# Side-chain swaps in a minibinder against a corrinoid protein

The target was the methanol methyltransferase corrinoid protein from Archaea.

Target sequence: MDLESQEDPEELVYRLVPEETHLRKVSEDIVFMRYKDISEDVTSAMEVFSPEEVIEQGLIKGMEIVSELYGRGIYYFPHVMMAADLMDRGLKMCESHLTKERETKGKIVMHVAEGDPHDIGKNIAAVLLKSNGYSIIDLGRDVLMQDVVNAVEKEKPDIVTGTALMTTTMSAFPKIASKLYEKGMEIPFMCAGGAVNRDYVESFPMGIYCVKAADGPDLANRIVTEGWDWKKIRSNWDRIITKNSKMRGE

Starting minibinder: MSRRERAHKFADEMMEKHPDNPEIQKQMTEFKKLVNETDFDYDDDDDDDDFLALMALMVLLFL

Structure prediction before any mutation:
């Protein structure tokens, strides 16, 4: 990939969108928030592709590009929210043509550490992950360690996440990881927030450090669609968290 | 009131309630710009409380 062209949003998007014309238009509508065009472009795409294909290769692909632009600081919070708003419109159109309930890519349990009232990063990550096709079980903020463990046992998610903005609250993460690990539940544990860093998160089993919300979909796709375990994620962390991430730690 | 007008009112209210929060100022300014530059109003149902309600929740978490 040509890194120098990544500074021009339109050129970057042009390289990332599908090559097929119908799917490309759908993805571009999401990326550029083309409220006027999405209905026609989704309808036209469904004349050529199944509703499932339009969702996966057009709409979700568009949200993946939005996630990338957000992670690079090119897009801001309102871009993500408006793209997700438009995504919902396109998804509703496709869902009316499905022969059965659409399956999500996977299930993710999310929380903010006990004693930590801050959940902004978690909420942005949840929007990005949900729009990228994941089912989200959001436990909220100020979540007790045992409640996280109980939720993971009940829901059997593919991924568990935690956010902490205070050093006093991040101490829950090793305890959660140890409890799950002792139970034989080797579930990737994505940890984020200003209090944590890579060295801390990798000091306990299953921990995967996330620099920002945009890292979520990329990591989740590797785990869920490619079948990578937490050890393989750690070994390839630098490659997955692209050169566009500001920091891999503090 | 149009969807665009409601979004501007929402953004102005958030900026007014949080004058010392530079992140809210920045994000709401960008939101207003996006609303004006896109077809945000196009083919919208009258009830979009869900979107702006979600926006309100997300913005308050920048505090």
């Amino acid at each position: 990939m040509d890194l120098e062209s990544q500074e021009d949003p339109e050129e970057l998007v042009y390289r990332l969108v599908p090559e097929e014309t119908h799917l490309r238009k759908v993805s571009e509508d999401i990326v550029f928030m083309r409220y006027k065009d999405i209905s026609e472009d989704v309808t036209s795409a469904m004349e050529v592709f199944s509703p499932e294909e339009v969702i996966e290769q057009g709409l979700i692909k568009g949200m993946e590009i939005v996630s990338e632009l957000y992670g690079r600081g090119i897009y801001y919070f309102p871009h993500v929210m408006m793209a997700a708003d438009l995504m919902d419109r396109g998804l509703k159109m496709c869902e009316s043509h499905l022969t059965k309930e659409r399956e999500t890519k996977g299930k993710i349990v999310m929380h903010v550490a006990e004693g930590d009232p801050h959940d902004i990063g978690k909420n942005i990550a949840a929007v990005l992950l949900k729009s990228n096709g994941y089912s989200i079980i959001d436990l909220g903020r100020d979540v007790l360690m045992q409640d996280v463990v109980n939720a993971v046992e009940k829901e059997k998610p593919d991924i568990v996440t935690g956010t902490a903005l205070m050093t006093t609250t991040m101490s829950a993460f090793p305890k959660i990881a140890s409890k799950l690990y002792e139970k034989g539940m080797e579930i990737p544990f994505m940890c984020a927030g200003g209090a944590v860093n890579r060295d801390y998160v990798e000091s306990f089993p299953m921990g995967i450090y996330c620099v920002k919300a945009a890292d979520g979909p990329d990591l989740a796709n590797r785990i869920v669609t490619e079948g990578w375990d937490w050890k393989k994620i750690r070994s390839n962390w630098d490659r997955i968290i692209t050169k566009n991430s500001k920091m891999r730690g503090e | 009131m149009s969807r665009r007008e409601r979004a501007h009112k929402f953004a102005d209210e958030m900026m007014e309630k949080h004058p010392d929060n530079p992140e809210i100022q920045k994000q709401m300014t960008e939101f207003k710009k996006l609303v004006n530059e896109t077809d945000f109003d196009y083919d919208d149902d009258d009830d979009d409380d869900d979107f702006l309600a979600l926006m309100a929740l997300m913005v308050l978490l920048f505090l």

All structures and outcomes described here were predicted by computer models, and none was checked at the bench.

1. The first mutant was Q27N/M58L. In the binder's second helix, Q27 had hydrogen-bonded to the backbone of target F77 and touched P78, while M58, in the third helix, had rested against target F77, M81 and N123. Computed binding held about level, so the starting sequence remained the working design. N27 still touched P78 but lost the hydrogen bond, and L58 kept the methionine's partners. Both swaps were chemically conservative, which probably explains why the pair was tolerated.

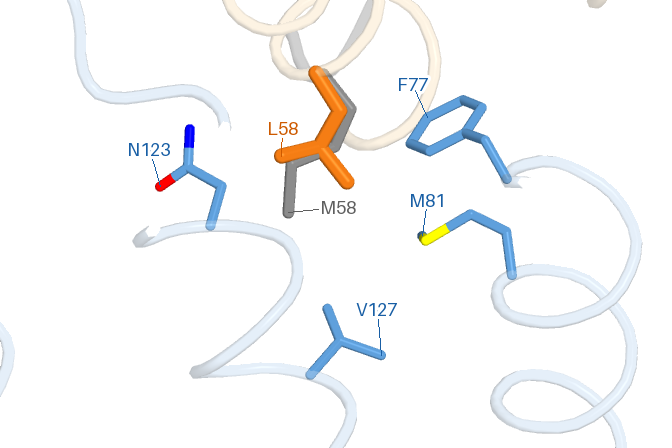
M58L, with the old side chain in gray, the new one in orange and target F77, M81, N123 and V127 in blue. Here and below, any dashes link polar atoms that lie close in one sampled model; the text follows the consensus of the predictions, so the two can differ.

2. L54G removed a third-helix side chain that had leaned on target M81. Computed binding went up, and this mutant became the working design. G54 only grazed M81, and binder Q27 lost its contact with target P78. Those losses do not explain the gain, though removing bulk may have let the helix settle more comfortably against the target.

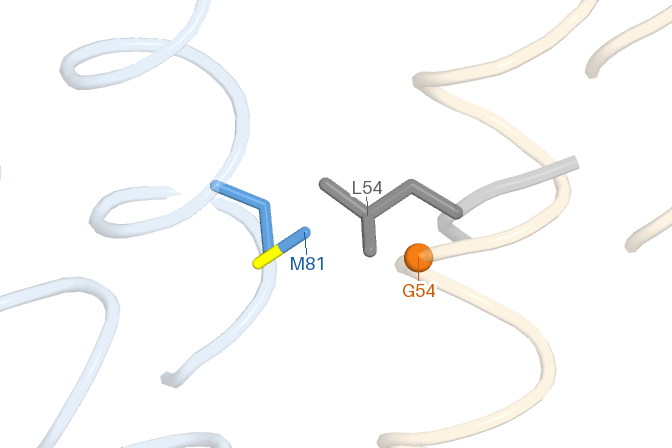
L54G beside target M81.

3. Near the end of the same helix, L61S replaced a leucine that lay against target I120. Computed binding rose, and the swap joined L54G in the working design. S61 stayed in contact with I120 and formed hydrogen bonds to target D119 and N123. A small hydroxyl side chain likely suited this partly polar patch because it could engage groups that leucine's hydrocarbon could not.

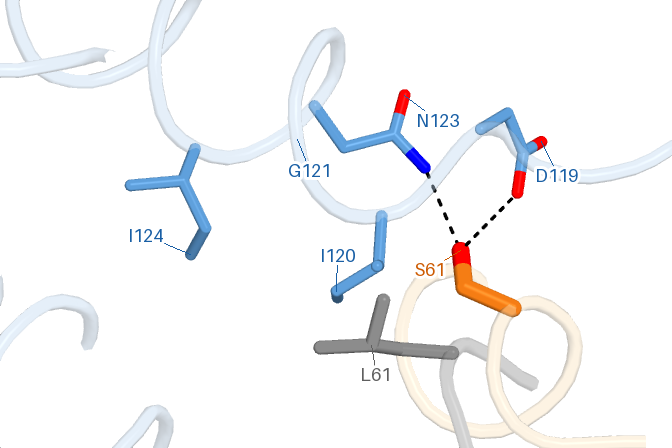
L61S among target D119, I120, G121, N123 and I124.

4. Y42K changed the loop between the second and third helices, where Y42 had nestled against target Y35 and K36 and made a backbone hydrogen bond to target R89. Computed binding went down, and the tyrosine was kept. K42 found no lasting partner. New contacts appeared elsewhere, including a salt bridge from binder D39 to target K36, but apparently could not make up for losing the broad aromatic surface and the hydrogen bond.

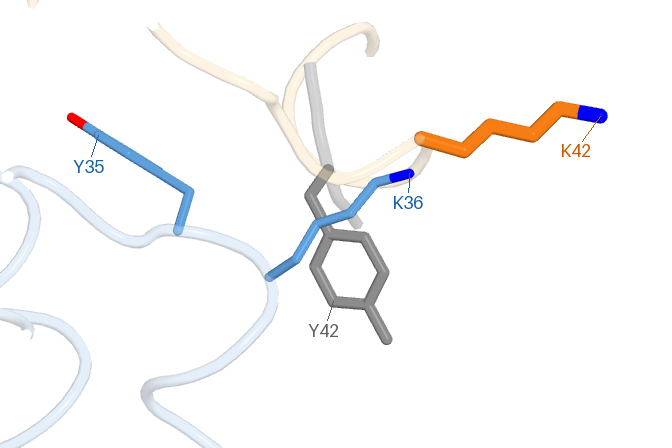
Y42K next to target Y35 and K36.

5. Q27N returned on its own, shortening the glutamine that touched target F77 and hydrogen-bonded to its backbone. There was little change in computed binding, and the swap was not adopted. N27 lay against F77 and P78 without that bond, while binder E30 gained a hydrogen bond to target H79 and binder D44 a salt bridge with target R89. Perhaps the original bond mattered little, or these additions offset its loss.

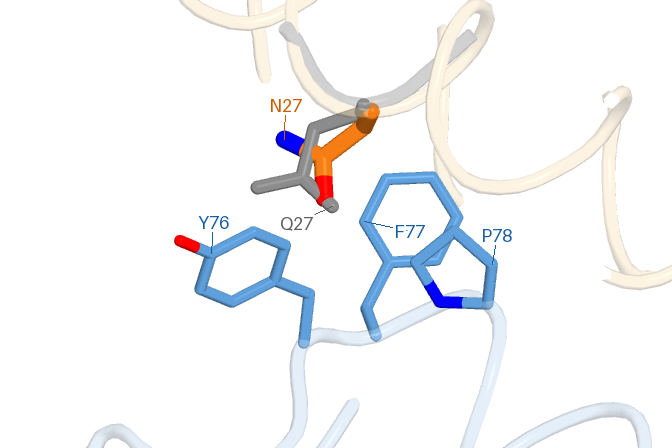
Q27N with target Y76, F77 and P78.

6. V35M lengthened a second-helix residue that had only brushed target M82. The swap lowered computed binding and was dropped. Despite its longer reach, M35 made no consistent contact with the target. The contacts offer little explanation, although a flexible methionine may have fitted the binder's own structure less well than the compact valine.

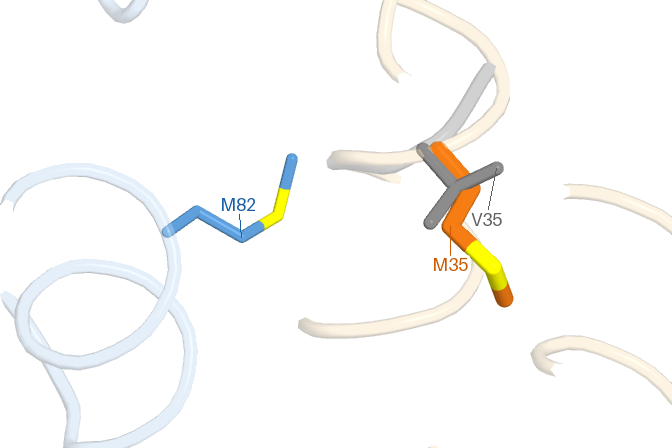
V35M near target M82.

7. D39Q/G54F combined a swap at the loop aspartate touching target K36 with one at the glycine that skimmed target M81. Computed binding fell sharply, and the working design stayed as it was. The mutant could not be placed reliably on the target, so its contacts were unknown. Crowding by a phenyl ring would fit the earlier preference for glycine over leucine at position 54, but losing a negative charge near K36 could also have contributed.

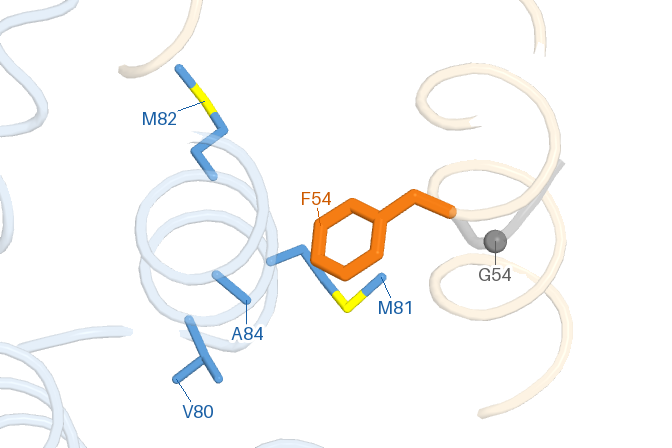
G54F laid onto the earlier design's pose, with target V80, M81, M82 and A84.

8. L34Y altered the second helix where leucine sat against target P78, H79 and M82. A large drop in computed binding followed, so L34 stayed. No trustworthy bound arrangement emerged. The leucine had probably filled a snug, largely nonpolar space that could not accommodate tyrosine's longer, rigid ring and its hydroxyl.

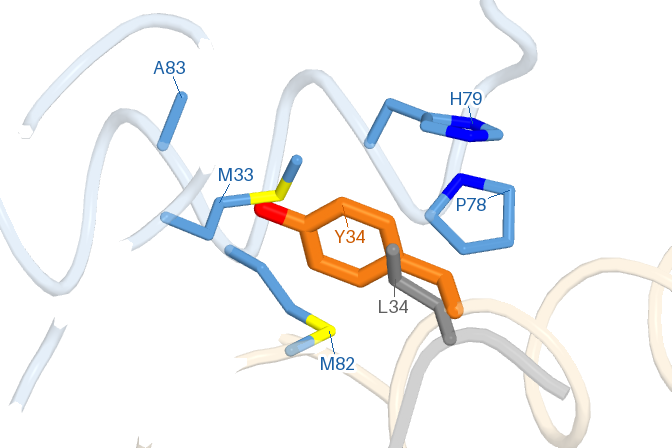
L34Y superimposed on the earlier design's pose, among target M33, P78, H79, M82 and A83.

9. L60F enlarged a third-helix residue that made only glancing contact with target R141. Computed binding was essentially unchanged, and the leucine was retained. F60 had no persistent target partner, although binder M58 picked up a contact with target I120. Position 60 seemed to lie at the fringe of the interface, where a ring had room but little to do.

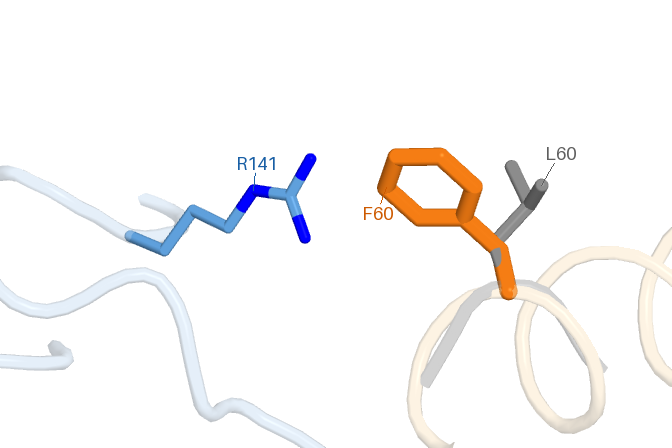
L60F alongside target R141.

10. F51Y/F62P replaced two phenylalanines of the third helix. F51 had pressed against target M81, M82 and D85, and F62 against target F77 and I120. This pair sent computed binding far down and was discarded. With no dependable model of the complex, the cause remained open. The added hydroxyl might have been costly to bury beside the methionines, or proline, which lacks a backbone NH, might have distorted the end of the helix.

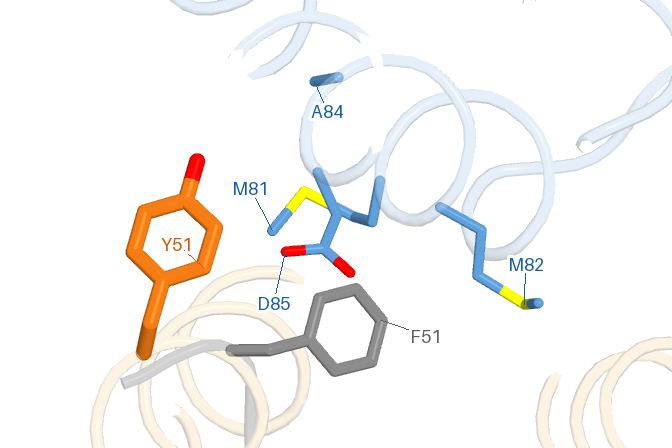
F51Y overlaid on the earlier design's pose, with target M81, M82, A84 and D85.

11. F40D put an aspartate in the loop where phenylalanine had contacted target Y35 and M82. Computed binding dropped steeply, and F40 was kept. The prediction gave no convincing placement for this mutant. A short, charged side chain would be a poor substitute for a ring against these greasy neighbours, and it may also have been repelled by nearby target D85.

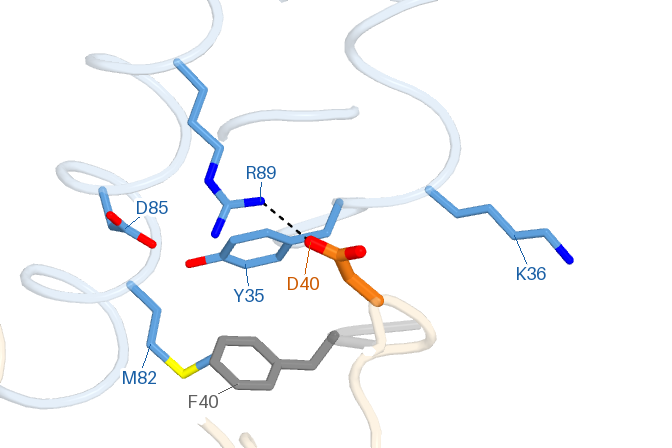
F40D with target Y35, K36, M82, D85 and R89.

12. F51L exchanged the ring lying against target M81, M82 and D85 for a smaller, branched side chain. Computed binding stayed about where it was, and the working design kept F51. L51 reached the same target residues, suggesting that this position needed nonpolar packing more than an aromatic ring as such.

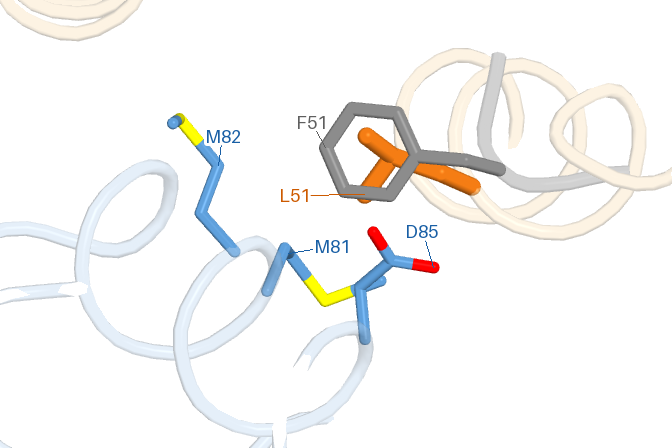
F51L facing target M81, M82 and D85.

13. Q27L/L60Y changed both the glutamine that hydrogen-bonded to the backbone of target F77 and the leucine that just reached target R141. Computed binding went down a long way, and neither swap was carried forward. The modelled complex was too uncertain to read contacts from. Since Q27N had lost the same hydrogen bond harmlessly and L60F had been tolerated, neither that bond nor ring bulk was an obvious culprit. Losing polarity at 27, adding a hydroxyl at 60 or the combination may have been responsible.

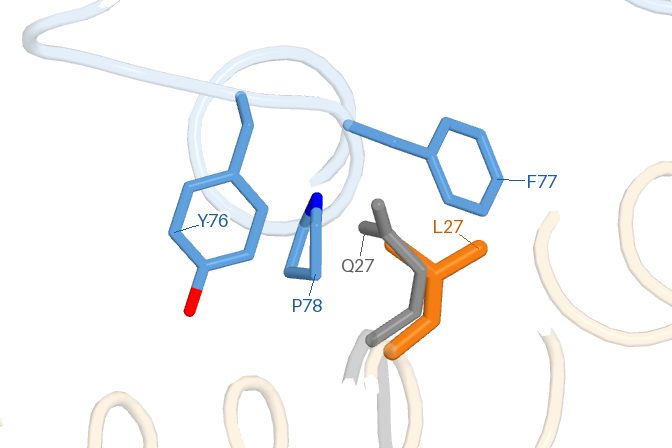
Q27L beside target Y76, F77 and P78.

14. D39I/F40V placed branched nonpolar residues at adjacent loop positions, where D39 had touched target K36 and F40 had met target Y35 and M82. The result was a steep fall in computed binding, and the pair was set aside. No reliable binding geometry was found. As with F40D, losing the ring was a plausible cause, since valine is greasy but much shorter. The effect of D39I could not be separated from it.

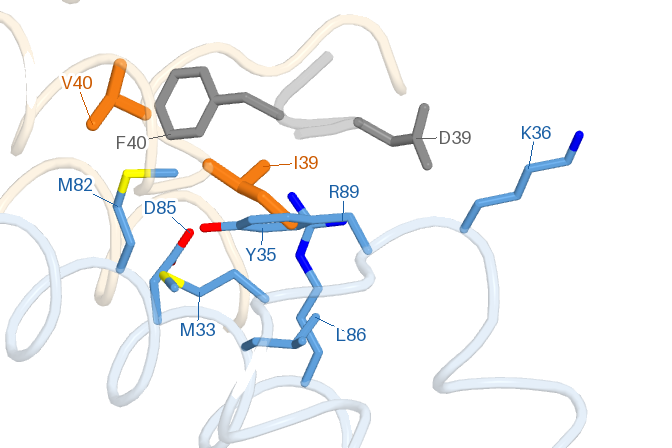
F40V and D39I laid onto the earlier design's pose, with target M33, Y35, K36, M82, D85, L86 and R89.

15. L57K/F62L changed two third-helix residues: L57, which had no regular target contact, and F62, which touched target F77 and I120. Computed binding went up, and both swaps entered the working design. K57 formed a salt bridge with target D138, while L62 kept F77 and let go of I120. Turning an idle leucine into a partner for an acidic residue was a likely source of the gain, but neither swap was tried alone.

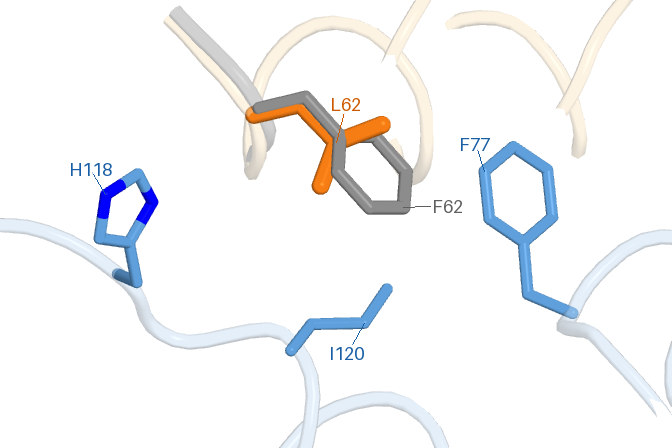
F62L near target F77, H118 and I120.

The best design overall carried L54G/L57K/L61S/F62L. Its computed binding was far above that of the starting minibinder, and its interface was predicted with confidence.

Final sequence: MSRRERAHKFADEMMEKHPDNPEIQKQMTEFKKLVNETDFDYDDDDDDDDFLAGMAKMVLSLL

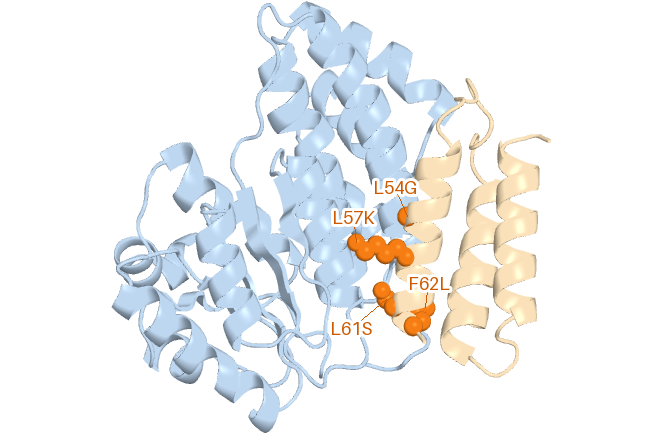
The whole final complex, with the target in pale blue, the binder in pale orange and side chains that differ from the start as orange spheres.

For this target, the predictions favor a well-fitted nonpolar surface over target F77, P78, M81 and M82. Binder F31, L34, F51, M55 and M58 supply most of it, with leucine an acceptable substitute at 51. In the binder's loop, they favor keeping the aromatic F40 and Y42 against target Y35. Along the third helix, they favor glycine over leucine at 54, a small hydrogen-bonding residue at 61 for target D119 and N123, and lysine at 57 facing target D138, in combination with leucine at 62. Either glutamine or asparagine serves at binder position 27.

The predictions argue against tyrosine at binder position 34, methionine at 35, and trading the loop's rings for charged side chains. A ring at 54, tyrosine at 51 or 60, proline at 62, leucine at 27, valine at 40 and replacing D39 also warrant caution, although each appeared only as half of a double swap.